User: The target is a DUF2442 domain-containing protein from a Verrucomicrobiota bacterium.

Target sequence: MKAVQTDYLEVTRPEYVADYKIRVGFNDGTVRLVDFGPFLSKARNPDTTDYRDLQKFKTFRVENGDLIWGDFQMIFPTTDLYKGEI

Starting nanobody, numbered sequentially: QVQLVESGGGLVQAGDSLTLSCAASGRTDSLFLMGWFRQHPGKEREFVASILLDRNSIYYADSVKGRFTISRDDVKNMVYLQMNSLKPEDTAVYYCAAIRHTGRAASPYGNWYWGQGTQVTVSS

Modelled complex:
Amino acid sequence: MKAVQTDYLEVTRPEYVADYKIRVGFNDGTVRLVDFGPFLSKARNPDTTDYRDLQKFKTFRVENGDLIWGDFQMIFPTTDLYKGEI
Amino acid sequence: QVQLVESGGGLVQAGDSLTLSCAASGRTDSLFLMGWFRQHPGKEREFVASILLDRNSIYYADSVKGRFTISRDDVKNMVYLQMNSLKPEDTAVYYCAAIRHTGRAASPYGNWYWGQGTQVTVSS
Repeated sequence: MKAVQTDYLEVTRPEYVADYKIRVGFNDGTVRLVDFGPFLSKARNPDTTDYRDLQKFKTFRVENGDLIWGDFQMIFPTTDLYKGEI
Repeated sequence: QVQLVESGGGLVQAGDSLTLSCAASGRTDSLFLMGWFRQHPGKEREFVASILLDRNSIYYADSVKGRFTISRDDVKNMVYLQMNSLKPEDTAVYYCAAIRHTGRAASPYGNWYWGQGTQVTVSS
């Protein structure tokens, strides 16, 4: 199995802004405004589409450098968040 | 596409151990998460354990911490769930699950892949 992306990139502090956009800080000091709207609009898995409910969407948390919703109902690779490729 | 096949389920007695296996095939170099969920009779599927392959982050549901261990074999594209000190409450269908690292927008079906499930029955 190929080695997948750097062990050093971590989400440090996410902040909900508006319209399913989260300002995501990373351990290298970079900040990205990540738009989750397009992903949620295309999603068809009920575990994912539940997060179209804004109150549920805003329940994200950071654990060990990973941005997580619920019990892994929705999660994105940290490198994808960093690149804005979700 | 990614295909997941669980094995290792069965009937055991309380206190026994059992190891579940999940074989991944297809585009396994794009996987970023593999894990286990379970579904008790008449209930919704619940999280059991996961491993994030890029950072090797391991997570467990509180109900299985200290008893279950998730592990991986990158050469064989396998993920295992070692279940120790089994209880009747662990009786469920166990599903292997995975998320692919797409690098682009998720598919219309979401980003989860599921196996067929393997039955674990723990008698008292």

Reply: All structures and binding changes here come from computer prediction rather than laboratory measurement.

User: Is mutating the binder's Arg104 to Tyr likely to gain or lose affinity?

Reply: Likely neither; predicted affinity holds, and the parent stays. Arg104, in CDR3, only grazes the target's Glu85, and tyrosine finds no lasting partner, so there seems little to lose. Elsewhere, binder Asn56 picks up target Val4.

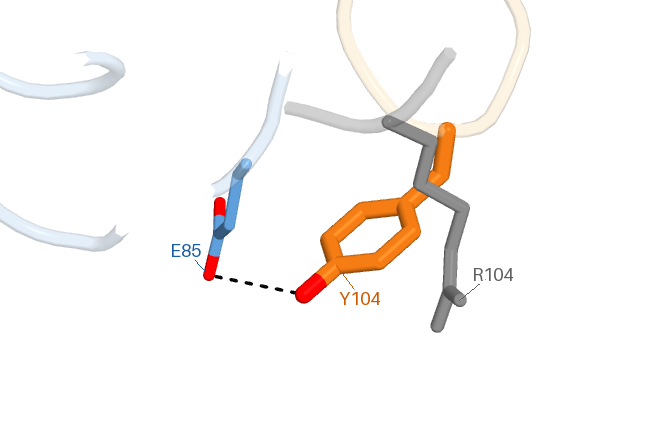
Arg104 to Tyr near target Glu85, with the old side chain gray, the new one orange and target residues blue. The close-ups each come from a single predicted structure, whose polar contacts are dashed; the description keeps to bonds found in a majority of the models.

User: Would Asp54 to Ser, Arg55 to Lys and His101 to Asn help or hurt?

Reply: Hurt, the predictions say. In the parent's CDR2, Arg55 forms salt bridges with the target's Glu10 and Asp66, while Asp54 is peripheral. His101, in CDR3, rests on target Pro77 and hydrogen bonds to Thr79. Lysine keeps the charge but lacks arginine's branched hydrogen-bonding group. The candidate cannot be placed reliably, leaving the cause uncertain.

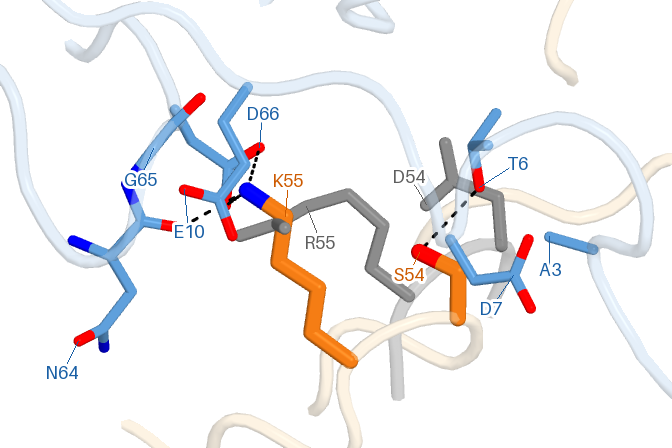
Arg55 to Lys and Asp54 to Ser, with target Asp7, Glu10, Asn64 and Asp66.

User: Does Leu33 to Val with Arg55 to Gly and Tyr59 to Lys make a stronger binder?

Reply: No, it is predicted to be weaker, with no dependable binding position. The parent's Leu33 lies against target Ile75, and its Tyr59 covers target Glu63, Ile68 and Phe72 while hydrogen bonding to Asp66. Removing that ring and Arg55's side chain together plausibly strips away both packing and polar anchoring.

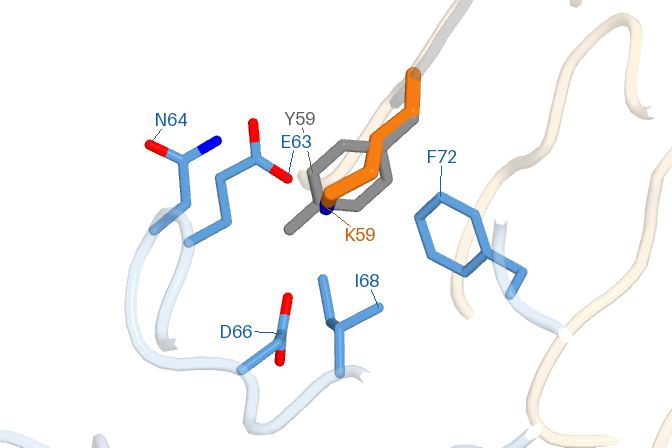
Tyr59 to Lys, laid onto the parent's pose, with target Glu63, Asp66, Ile68 and Phe72.

User: Would you expect Ala105 to Ser to destabilise the complex?

Reply: No, predicted stability stays about the same, and the parent is kept. Ala105, in CDR3, just brushes target Ile86, and serine's hydroxyl finds no steady partner. Binder Tyr59 adds contact with target Asn64, without evident benefit.

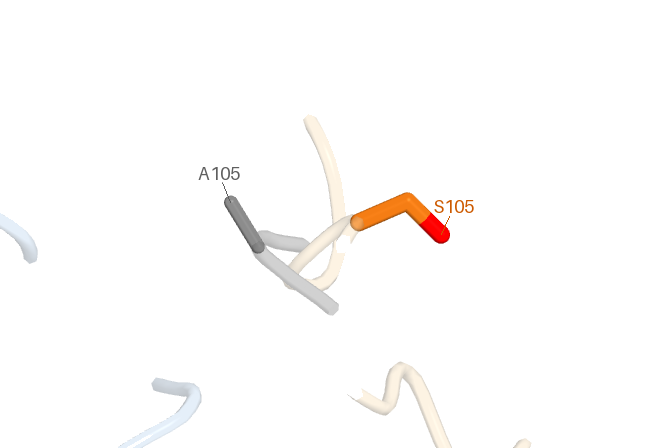
Ala105 to Ser, with the old binder laid onto the new pose and no target residue close enough to draw.

User: What happens when the binder carries His101 to Arg?

Reply: Predicted binding improves, and this becomes the parent. Position 101 trades its contacts with target Pro77 and Thr79 for a salt bridge to Asp80. The longer, positive side chain apparently gains more from that acid than it loses by nearing target Lys83. Binder Tyr109 also settles against target Arg44.

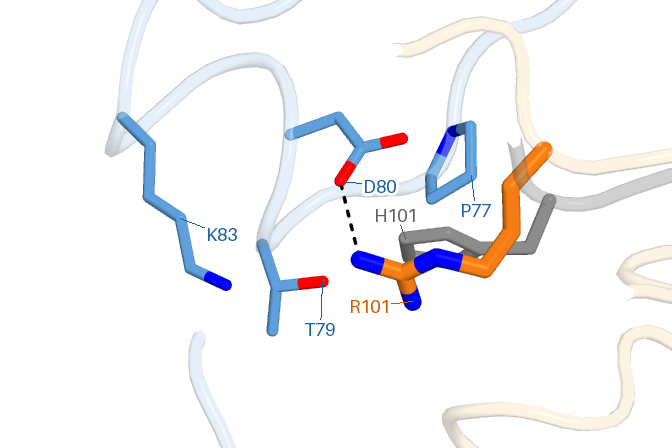
His101 to Arg, with target Pro77, Thr79, Asp80 and Lys83.

User: Would Arg55 to Met bind more weakly than the parent, or more strongly?

Reply: Much more weakly, by prediction, and its placement becomes uncertain. Besides pairing with target Glu10 and Asp66, Arg55 hydrogen bonds to the backbone of target Leu9 and Asn64. Methionine is also long, but neutral and unable to donate those bonds. This lone mutation suggests the site needs arginine's polar end.

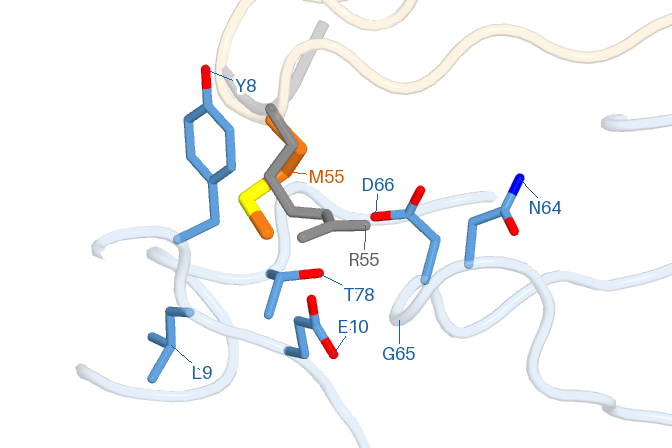
Arg55 to Met, with target Leu9, Glu10, Asn64 and Asp66.

User: Are Asn56 to Gly, Ala105 to Ser and Tyr109 to Arg likely to gain or lose affinity?

Reply: Likely to lose it, so they are dropped. Tyr109, in CDR3, leans on target Arg44, whereas the new arginine, a like charge, hardly reaches it. Position 56 has no stable contact either way, and Ser105 only skims target Ile86. The lost packing may matter, as may glycine's flexibility in CDR2.

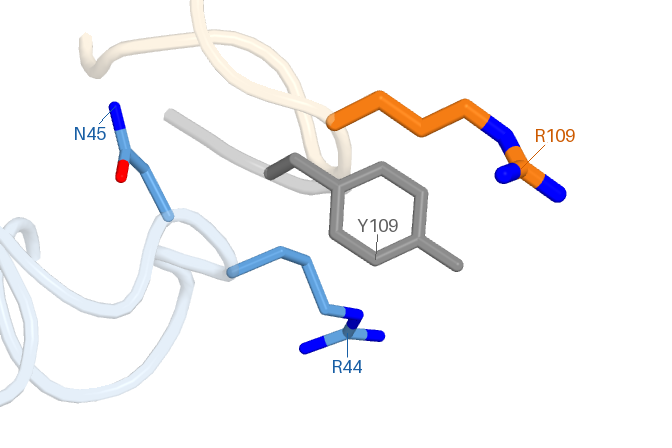
Tyr109 to Arg, with target Arg44 and Asn45.

User: Would Ser57 to His, Tyr59 to Leu and Arg101 to Asn help or hurt?

Reply: Hurt badly, according to the model, which finds no convincing arrangement. The parent's Ser57 and Tyr59, both in CDR2, hydrogen bond to target Asp66. Histidine may crowd that spot, leucine has no hydroxyl, and asparagine cannot replace Arg101's salt bridge to target Asp80. Any of these could contribute.

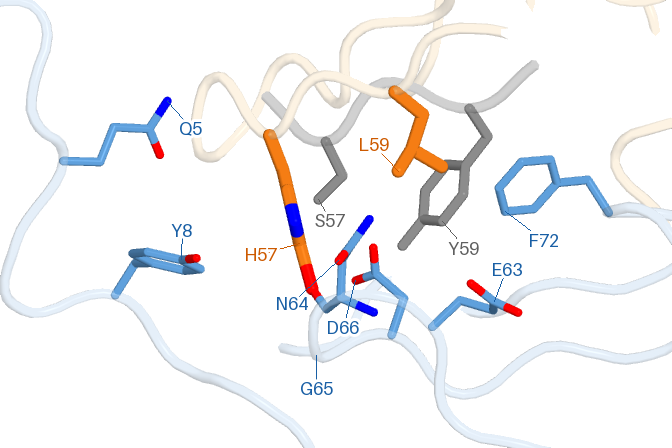
Tyr59 to Leu and Ser57 to His, with target Glu63, Asn64, Asp66 and Phe72.

User: Is the candidate with Ser50 to Arg, Leu52 to His and Arg55 to Glu a stronger binder?

Reply: No, it is predicted to be far weaker and has no trustworthy pose. Glutamate would face the target's Glu10 and Asp66 with a repelling charge. The other CDR2 mutations put polar bulk where Ser50 grazes target Phe72 and Leu52 meets Asp66 and Ile75, which may add to the damage.

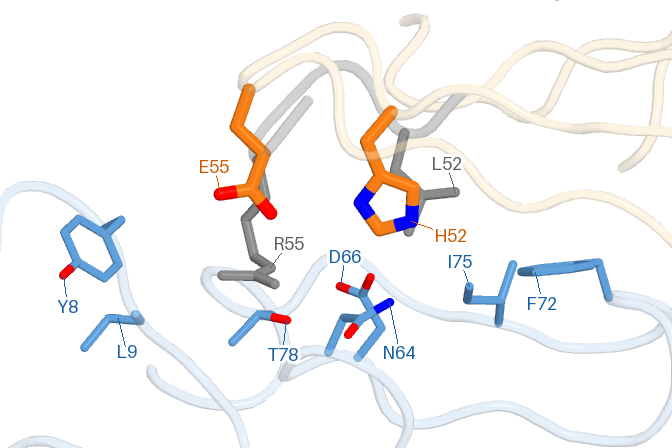
Arg55 to Glu and Leu52 to His, laid onto the parent's pose, with target Asn64, Asp66 and Ile75.

User: Would you expect Leu52 to Tyr, Asp54 to Glu and Ala105 to Gly to destabilise the complex?

Reply: Yes, the predicted destabilisation is large, and the docking is unreliable. In the parent, Asp54 lightly touches target Pro77 and Thr78, and Ala105 holds nothing. Leu52 fits against target Asp66 and Ile75, so an oversized ring there is a plausible, though unproven, cause.

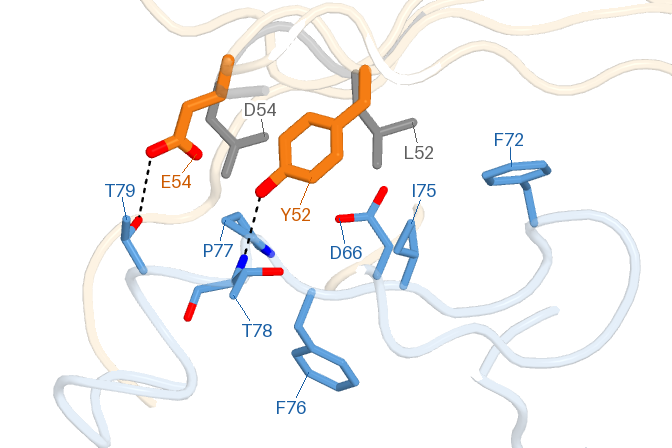
Leu52 to Tyr and Asp54 to Glu, with target Asp66, Ile75, Pro77 and Thr78.

User: What happens with Arg55 to Gln, Gly103 to Phe and Gly110 to Pro?

Reply: Predicted binding deteriorates sharply, and the binder shifts. Glutamine keeps the hydrogen bond to the target's Leu9 backbone but loses the salt bridges. In CDR3, Phe103 reaches target Phe39 and Pro110 brushes Asn45, while Tyr109 leaves target Arg44. The new aromatic contact evidently does not compensate, and replacing glycines may also strain the loop.

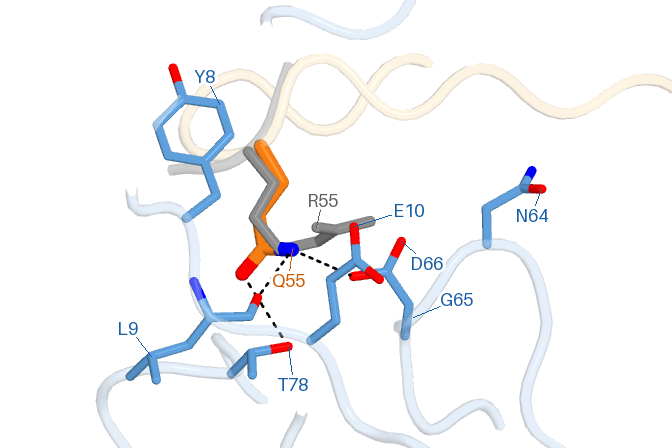
Arg55 to Gln, with target Leu9, Glu10, Asn64 and Asp66.

User: Would Leu52 to Val, Arg104 to Tyr and Ala105 to Ser bind more weakly or more strongly?

Reply: More strongly, in the prediction, and all are carried forward. Val52 stays against target Asp66 but releases Ile75, which binder Leu33 now contacts. Binder Tyr59 gains target Asn64, and Tyr109 loses Arg44. Positions 104 and 105 have no firm contacts, and each mutation looked neutral alone earlier. That hints at a better fit for the smaller valine, though it is never tested by itself.

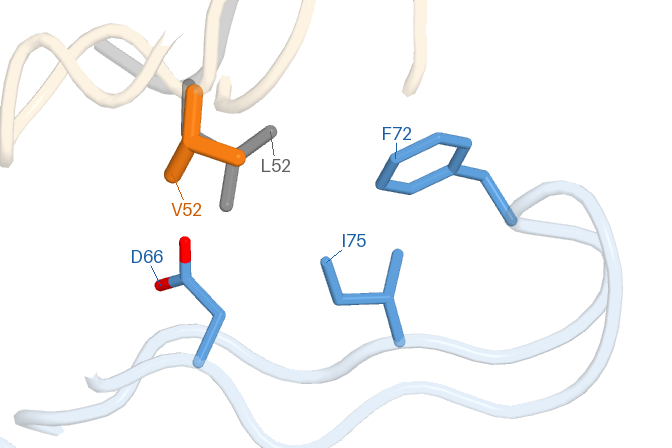
Leu52 to Val, with target Asp66, Phe72 and Ile75.

User: Are Gly103 to Asp, Tyr109 to Arg and Trp112 to Asn likely to gain or lose affinity?

Reply: Likely neither; predicted affinity is level, so the parent stays. Arg109 forms a salt bridge with target Asp47, and binder Tyr104 packs against target Phe39, Phe76 and Pro77. However, Trp112's contact with target Phe72 disappears, and Asp103 finds no partner. These CDR3 gains and losses may cancel.

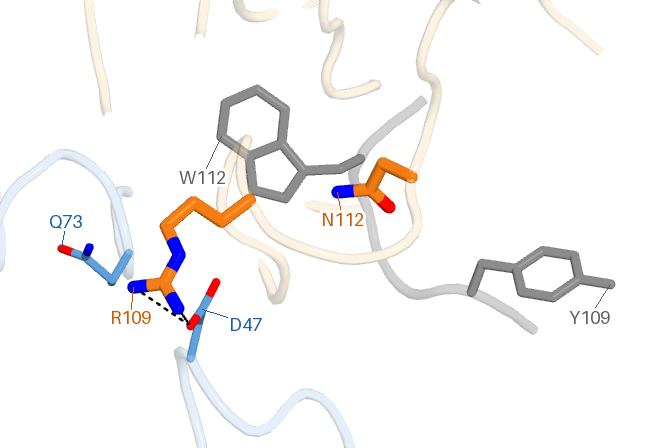
Tyr109 to Arg and Trp112 to Asn, with the old binder laid onto the new pose, near target Asp47 and Gln73.

User: Would Leu31 to Ile, Thr102 to Asn and Tyr109 to Arg help or hurt?

Reply: Help, by prediction, giving a new parent. The mutated residues' contacts do not explain it: position 31 in CDR1 stays unengaged, Asn102 gives up threonine's contact with target Phe76, and position 109 still only grazes target Asn45. The gains lie in the binder's framework, where Arg72 hydrogen bonds to the target's Lys2 backbone and Val79 meets target Met1.

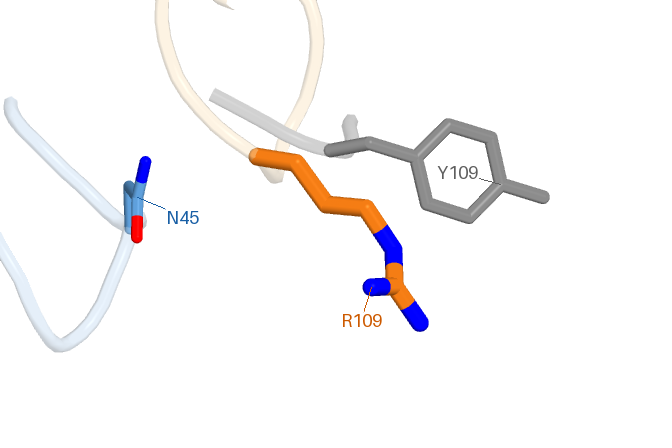
Tyr109 to Arg, with target Asn45.

User: Does Tyr59 to Ser with Ile99 to Val and Asn111 to Ser make a stronger binder?

Reply: No, a far weaker one is predicted. Serine still touches target Phe72 but loses tyrosine's contacts with Glu63, Asn64, Asp66 and Ile68. The CDR3 mutations remove only faint contacts. Binder Ser57 and Ile58 gain hydrogen bonds to target Asn64, while binder Arg72 loses its bond to Lys2. The missing ring and its far-reaching hydroxyl seem the likeliest cause.

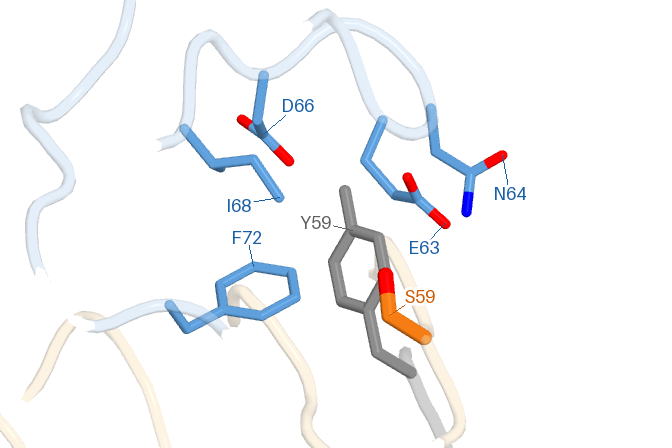
Tyr59 to Ser, with target Glu63, Asn64, Asp66, Ile68 and Phe72.

User: Would you expect Thr28 to Ile, Arg55 to Ser and Arg109 to Val to destabilise the complex?

Reply: Yes, severely, in the model. Ser55 merely rests on target Tyr8, with arginine's salt bridges and backbone bonds gone, which probably dominates. Positions 28 and 109 had only glancing contacts, although the binder's framework also loses its hold on target Met1.

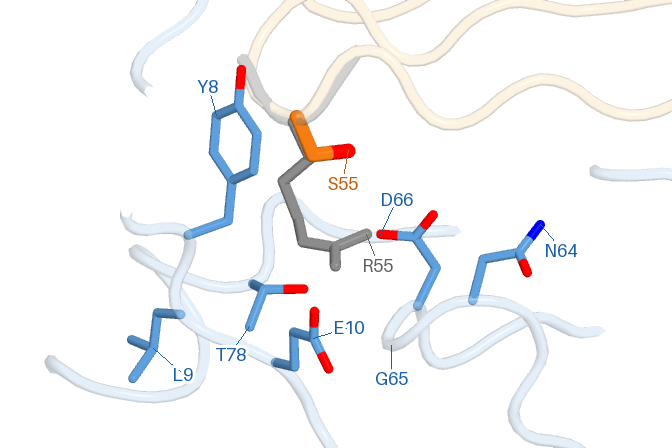
Arg55 to Ser, with target Tyr8, Glu10, Asn64 and Asp66.

User: What happens with Arg101 to His?

Reply: Predicted binding deteriorates, so arginine stays. Histidine recovers its hydrogen bond to target Thr79 but forfeits the Asp80 salt bridge. The pose shifts, and binder Arg55, despite new contacts, loses its salt bridge to target Glu10, while binder Phe32 and Leu33 lose some packing. Arg101 may therefore help position the whole interface.

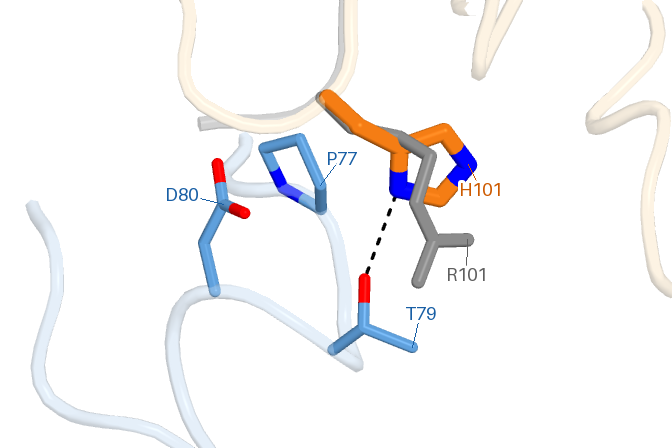
Arg101 to His, with the old binder laid onto the new pose, beside target Pro77, Thr79 and Asp80.

User: Would Phe32 to Ser, Arg101 to Asn and Gly110 to Ala bind more weakly or more strongly?

Reply: Far more weakly, the predictions indicate. Phe32, in CDR1, covers target Ile75, Phe76 and Pro77, a hydrophobic patch that serine is too small to fill. Asn101 bonds to target Lys2 instead of Asp80, and position 110 remains marginal. Binder Val52 and Asp54 gain contact with target Pro77, but Arg55 loses its Glu10 salt bridge. Losing Phe32 and Arg101 together probably accounts for the drop.

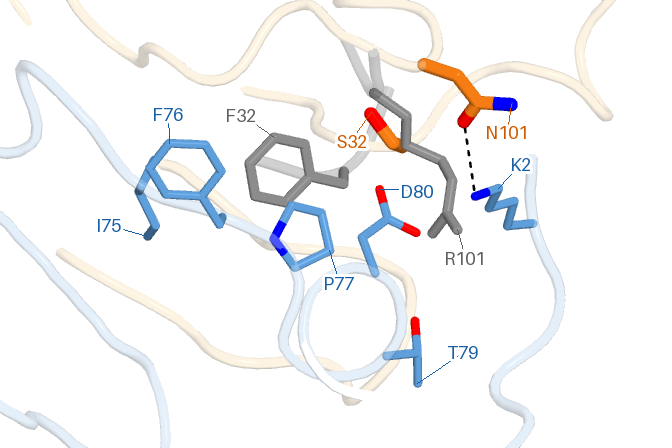
Arg101 to Asn and Phe32 to Ser, with target Lys2, Ile75, Phe76, Pro77 and Asp80.

User: Which design comes out best, and what does this target want?

Reply: The best carries Leu31 to Ile, Leu52 to Val, His101 to Arg, Thr102 to Asn, Arg104 to Tyr, Ala105 to Ser and Tyr109 to Arg. It is predicted to bind far better than the start, with a confidently modelled interface.

Final sequence: QVQLVESGGGLVQAGDSLTLSCAASGRTDSIFLMGWFRQHPGKEREFVASIVLDRNSIYYADSVKGRFTISRDDVKNMVYLQMNSLKPEDTAVYYCAAIRRNGYSASPRGNWYWGQGTQVTVSS

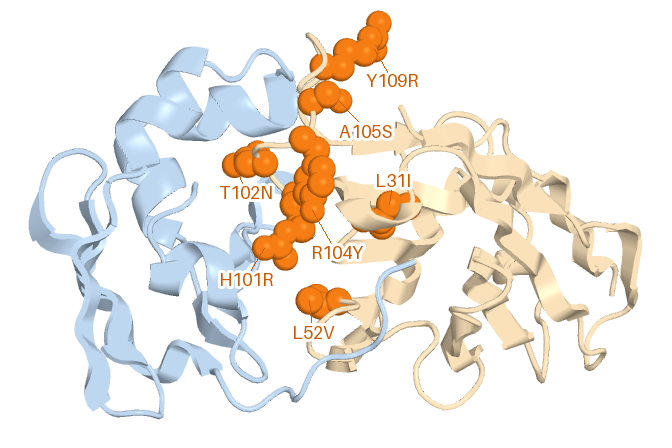
The final complex, with the target pale blue, the binder pale orange and side chains that differ from the start as orange spheres.

The predictions favor arginines facing the target's acids: binder Arg55 at Glu10 and Asp66, and Arg101 at Asp80. Single mutations support both. With less direct evidence, they favor binder Tyr59 spanning target Glu63, Ile68 and Phe72, and a small hydroxyl at 57 joining it in bonding to target Asp66.

The target's Phe72 and its Ile75 to Pro77 stretch appear to want hydrophobic cover, supplied by binder Phe32, Leu33, Phe47 and Trp112. Position 52 seems best kept small and aliphatic, while 104 and 105 tolerate change.

The predictions argue against replacing either arginine, removing the rings at 32 or 59, or putting a ring at 52. Every candidate that does so fares worse in the model, though most carry other mutations too.